# Minibinder mutants against a Xanthocytophaga HAD domain-containing protein

Target, the HAD domain-containing protein from Xanthocytophaga: MINKPENTSVRPWHILLDIDGVFITTPIWKPDMLHEDGYSDFCQDCVQNFNELVQQIDARIIVTSSRRYTKTKEELALIFQNRGIFTPIGALLPIYENVNNRKEELTLFILQNMYEKYLIIDDDLSLHELEPAIKQNCIITTYSKGFNKEALVAAQLLISG

Starting binder: MPDFNPENPTAAEMAEQFIANVERFLREHAATPEQRRRFMNRKADMFVDDLEEILRRLREEQQ

Backbone model:
């Protein structure tokens, strides 16, 4: 165990993961496609791309979606599993009282946790204003495209380097 | 399907669905009025884009 090669890490990647604009790309005007469990379905291409990414690493999901305000970690885990995502959810992003946007939420969380390896996947435009040291770990998606092949390639480059 | 055809909706049907979907998103993404306001502020550009598409189609479909 402690004699691993120097390029092998024993710490997982922590993926700070949004849902809307990542897996759910349906225009607002269009009715939801519902999965058989009654919750919104995910874009299958985005799910496949995400699963391709996490096959390359030991990953834990940190759910950052505002859907965490109305669902528990266990409910979100079941929602993910029903749609083919079996990467474990290690945590939900805390609910901060005095933040104004996603940039502030993620900055506080990263500074509080000091993860060695993390990745942010999110469509929020405030993330373009992240401090450079944090932004270099961020894949900012376009809402209508989600975690598409372009986002997957960017994420793969990030975890390789 | 009593209110619209999701495969080929009219612009009026799109507008009604947009309002219903915004209400659903607010229920799904917020437990408090403050959380509702924050969600709307974060997604404002997305809501505007969809609304502009609906308005364009309404003008195209006018008698």

All structures here were modeled, and the effects on binding are predictions that no experiment has tested.

## 1. R38V

R38V was predicted to leave the stability of the complex about unchanged. In the parent, the starting binder, R38 on helix 2 hydrogen-bonded to the backbone of target Y96. Valine's side chain cannot make that bond, but the mutant could not be placed reliably, so its contacts were unknown. The parent was kept.

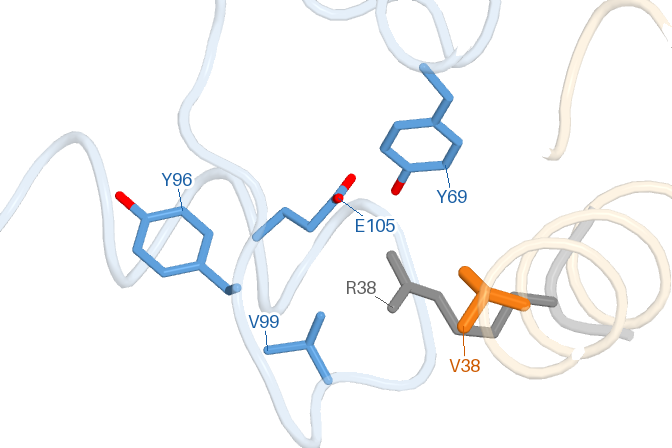
R38V near target Y69, Y96, V99 and E105, with the old side chain in gray, the new one in orange and target residues in blue. Dashes in these pictures mark polar contacts in a single prediction; some don't hold up in repeat predictions, and the text doesn't count them.

## 2. Q35E

Q35E was predicted to destabilize the complex and was dropped. Binder Q35, on helix 2, had rested against target Y69. Glutamate keeps the shape but adds a charge, which may be costly beside an aromatic ring, although the mutant's position was too uncertain to tell.

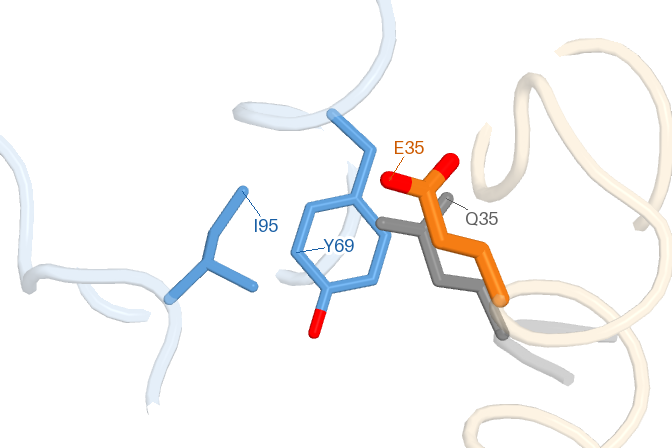
Q35E beside target Y69 and I95.

## 3. Q35V

Valine at binder position 35 was also expected to destabilize the complex. It replaced the polar side chain touching target Y69 with a short, greasy one. No dependable binding mode emerged to explain the loss, and Q35 stayed.

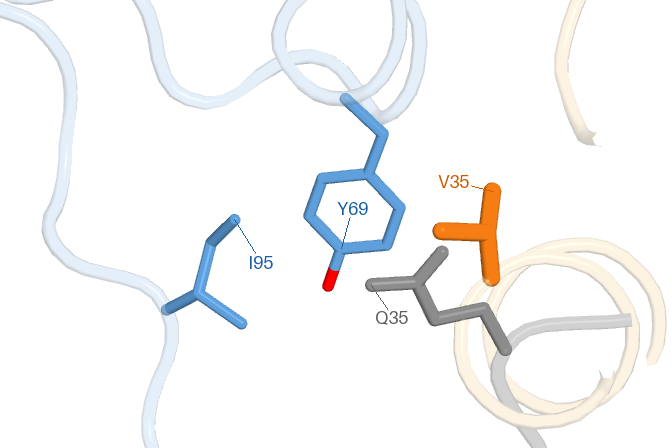
Q35V with target Y69 and I95.

## 4. E28P

With E28P, the prediction was a less stable complex. Binder E28, on helix 1, had formed a salt bridge with target R67 and a backbone hydrogen bond with target T70, despite lying near the like-charged target D32. Proline removes the charge and can distort a helix. Either could have mattered, but the mutant's placement was unresolved, and it was discarded.

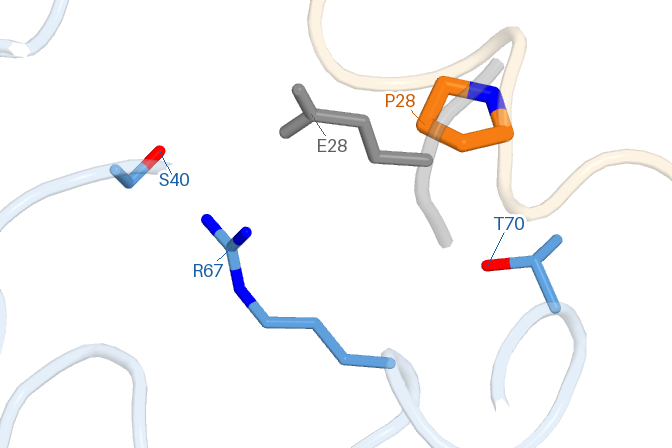
E28P near target S40, R67 and T70.

## 5. F25I+H29P

F25I+H29P was predicted to destabilize the complex and was not kept. On helix 1, binder F25 had packed against target I28, while binder H29 hydrogen-bonded to target D20, S66 and R67. Proline cannot supply those side-chain bonds, a plausible cost. However, the model gave no trustworthy arrangement, and the two mutations could not be judged separately.

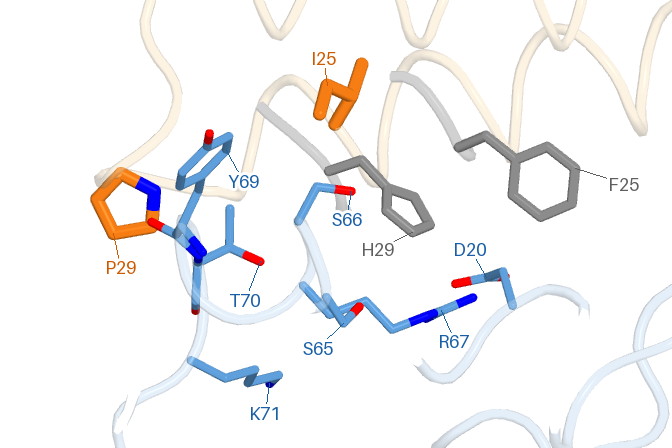
F25I+H29P overlaid on the parent's pose, near target D20, S66, R67 and T70.

## 6. P6M

P6M made no appreciable difference to predicted stability. Binder P6 lay in the N-terminal loop without lasting target contact, so there was little to lose. Whether methionine reached the target was unclear, as the docking was uncertain. The parent stood.

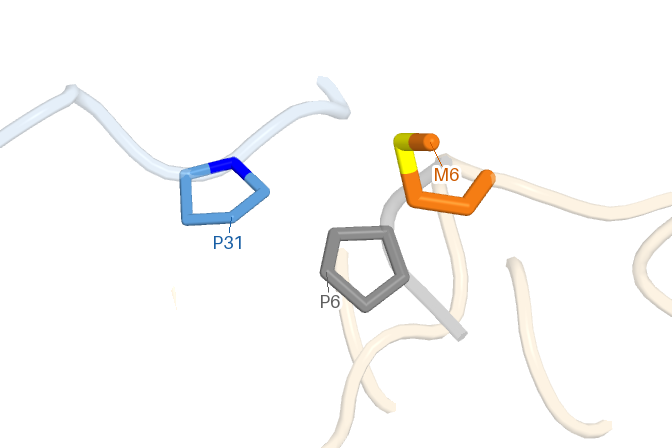
P6M and target P31.

## 7. R38L

R38L was predicted neither to stabilize nor to destabilize the complex, and was set aside. Like valine, leucine lacks the groups with which binder R38 bonded to the target Y96 backbone. Its placement was also unreliable, but the two neutral results suggested that this bond contributed little.

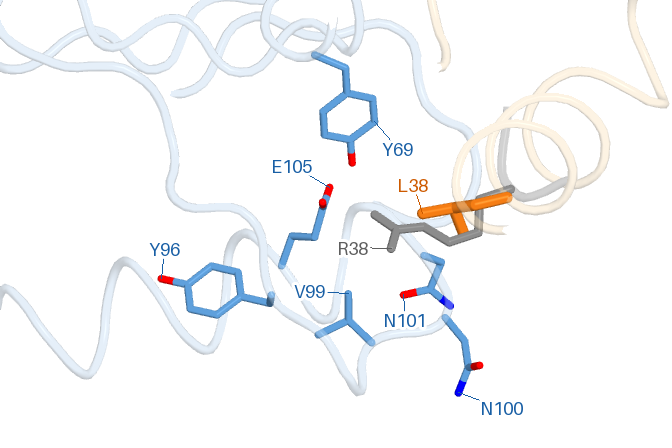
R38L near target Y69, Y96, V99 and E105.

## 8. Q35F

Q35F was expected to destabilize the complex. An aromatic ring in place of binder Q35 could in principle stack on target Y69, but the model settled on no convincing orientation, leaving the loss unexplained. Glutamine was retained.

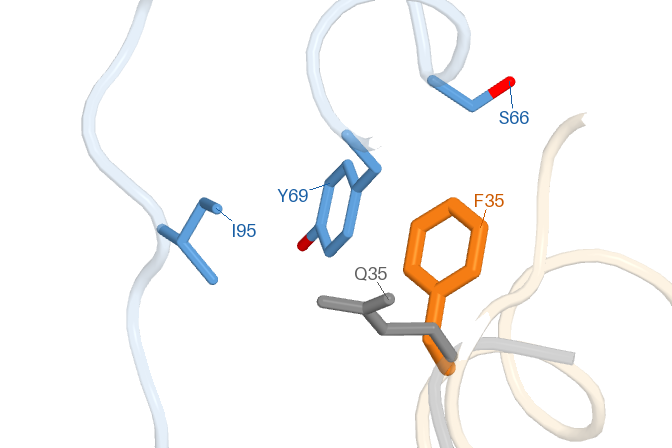
Q35F among target S66, Y69 and I95.

## 9. E28Y+R42M

Together, E28Y+R42M were predicted to destabilize the complex. The pair removed both the acid that bridged to target R67 and a helix 2 charge lying unfavorably near target R102. Losing the bridge may have outweighed any relief, but the new contacts were undetermined and neither mutation was tested alone. Both were dropped.

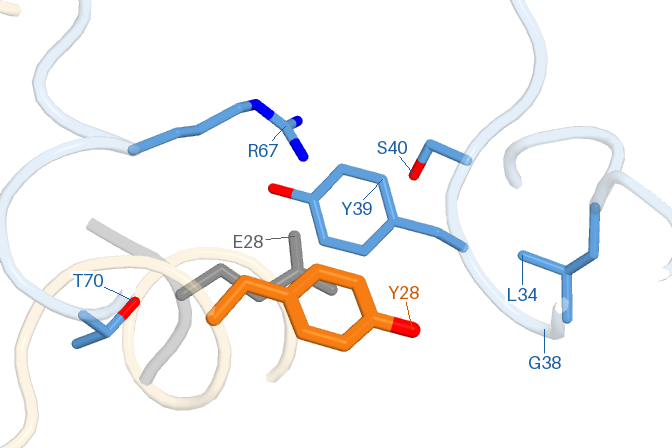
E28Y, from the double mutant, near target Y39, S40, R67 and T70.

## 10. Q35T

Predicted stability was essentially unchanged by Q35T. Threonine lay against target Y69, as glutamine had. Since glutamate, valine and phenylalanine had all fared worse, this binder position seemed to suit an uncharged polar side chain. The parent was kept.

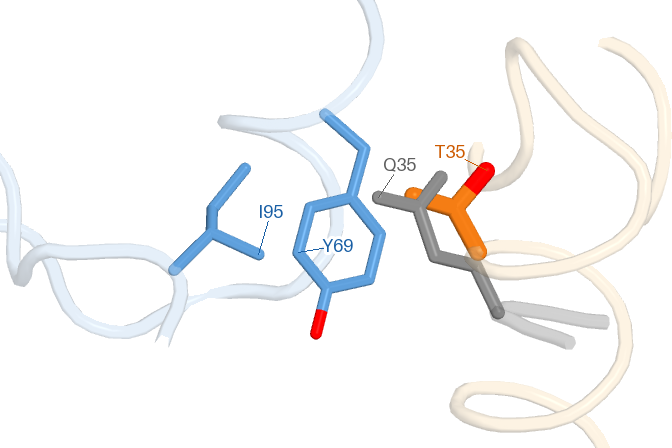
Q35T next to target Y69 and I95.

## 11. Q17V

Q17V was predicted to stabilize the complex greatly and became the new parent. Binder Q17, on helix 1, had touched target W29 and P31. Valine kept both contacts and added target K30, while binder F4 in the N-terminal loop gained packing against target W29 and K30. A compact hydrophobic side chain probably suited the tryptophan and proline rings better than an amide did, and may have let F4 settle alongside.

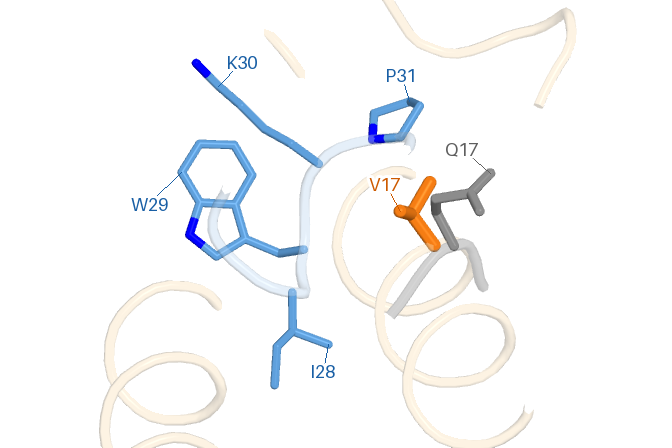
Q17V against the target loop of I28, W29, K30 and P31.

## 12. D50A

Adding D50A was predicted to stabilize the complex further, and it was carried forward. Binder D50, on helix 2, had hydrogen-bonded to the backbone of target I28 and touched target I28 and W29. Alanine kept only the I28 packing. The gain despite fewer contacts suggested that holding a carboxylate against this hydrophobic loop had cost more than its hydrogen bond repaid.

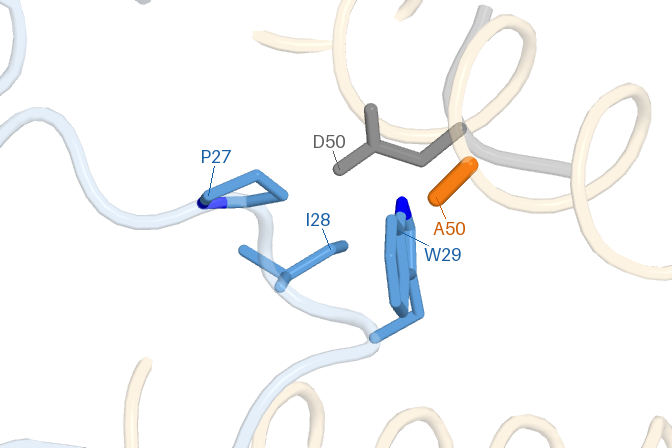
D50A beside target P27, I28 and W29.

## 13. F18E+F25Y

For F18E+F25Y, the models indicated a strongly destabilized complex. Both helix 1 phenylalanines had packed on target I28. Their replacements still did, and binder E18 also reached target W29. Putting a charge and a hydroxyl into this greasy patch probably made burial costly, though the share of each was unknown. The mutant was rejected.

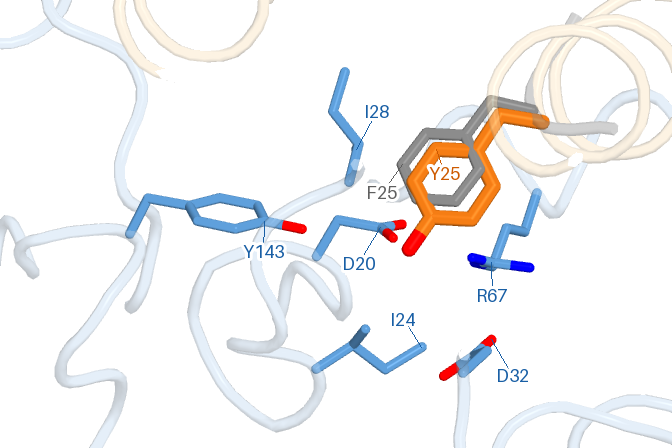
F25Y, from the double mutant, near target D20, I28, D32 and R67.

## 14. F25L+K43R

F25L+K43R was predicted to stabilize the complex and became the parent. Binder F25 had packed on target I28, whereas leucine only grazed target D20, I28 and R67. On helix 2, R43 kept lysine's salt bridge to target D123 and its hydrogen bond to the target D20 backbone. Arginine's broader charged group may have suited this acidic site, but the contacts showed no clear gain, and neither mutation could be credited alone.

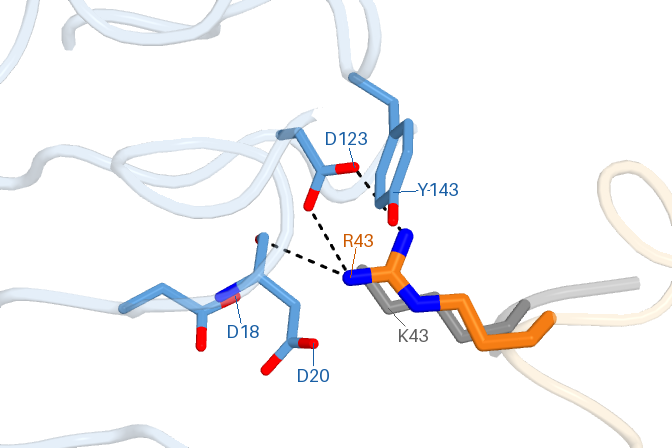
K43R, from the double mutant, with target D18, D20, D123 and Y143.

## 15. E28D+H29R

A large predicted destabilization followed E28D+H29R. Binder D28 kept the backbone hydrogen bond to target T70 but lost the salt bridge to target R67, probably because aspartate is shorter. Binder R29 still touched target S66 but lost histidine's hydrogen bonds to target D20 and S66 and its packing on R67. Either loss could have been responsible, and the parent was retained.

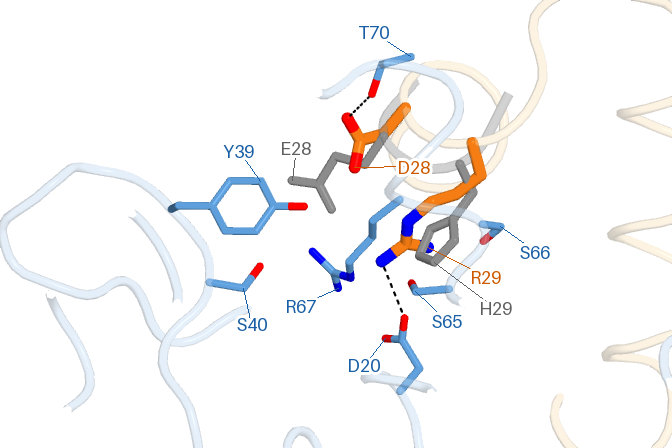
E28D+H29R near target D20, S66, R67 and T70.

## 16. N21L

N21L was predicted to destabilize the complex severely and was dropped. Binder N21, on helix 1, had hydrogen-bonded to the backbone of target I28 and K30. Leucine instead packed on target W29, K30 and P31, and binder F4 lost its contacts with all three. Binder L25 gained packing on target I28 and binder E28 a hydrogen bond to target Y39, evidently without compensating. The amide had probably held the target loop in register.

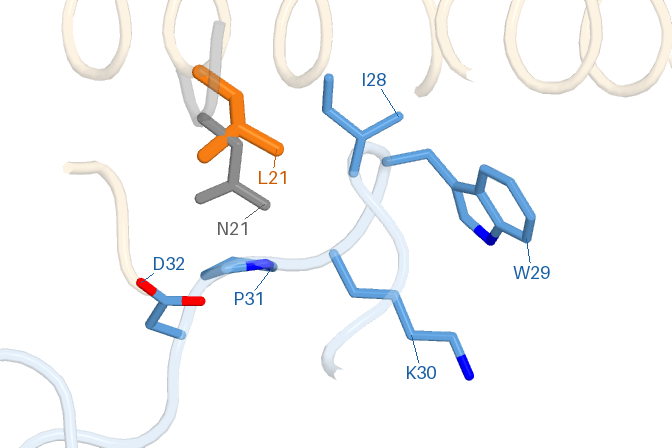
N21L against target I28, W29, K30, P31 and D32.

## Final design

The best design carried Q17V+F25L+K43R+D50A. It had a confidently modeled interface and was predicted to form a far more stable complex than the starting binder.

Final binder: MPDFNPENPTAAEMAEVFIANVERLLREHAATPEQRRRFMNRRADMFVDALEEILRRLREEQQ

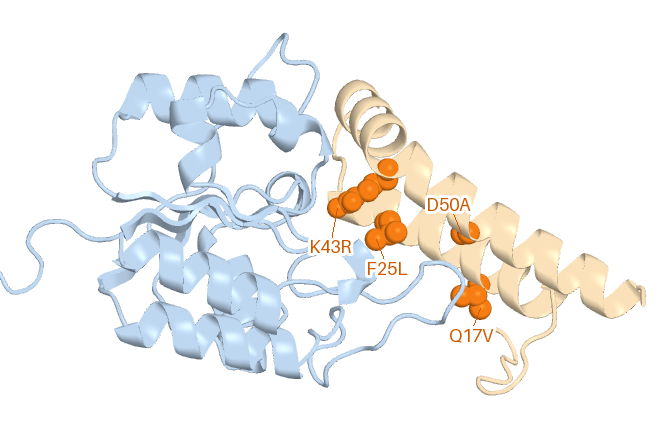
The final complex, with the target in pale blue, the binder in pale orange and the side chains changed from the start as orange spheres.

## What the predictions favored

The predictions favored hydrophobic cover over the target loop from I28 to P31, supplied by binder F4, M14, V17, F18, M46, F47 and A50. Small nonpolar side chains did better than the original polar ones at binder positions 17 and 50. Position 21 was the exception, where asparagine bonded to the loop's backbone and leucine did much worse.

Around that patch, the favored design had matched polar partners. Binder E28 paired with target R67, binder H29 with target D20 and S66, and binder R24 with target D32. Binder R43 bridged to target D123, and binder R42 to target D18, D122, D123 and D124. Glutamine or threonine suited binder position 35, beside target Y69.

The changes to avoid were charged or purely hydrophobic residues at binder position 35, proline at 28, and leucine at 21. On the weaker evidence of double mutants, the predictions also disfavored making binder positions 18 and 25 more polar, shortening the acid at 28 and replacing H29.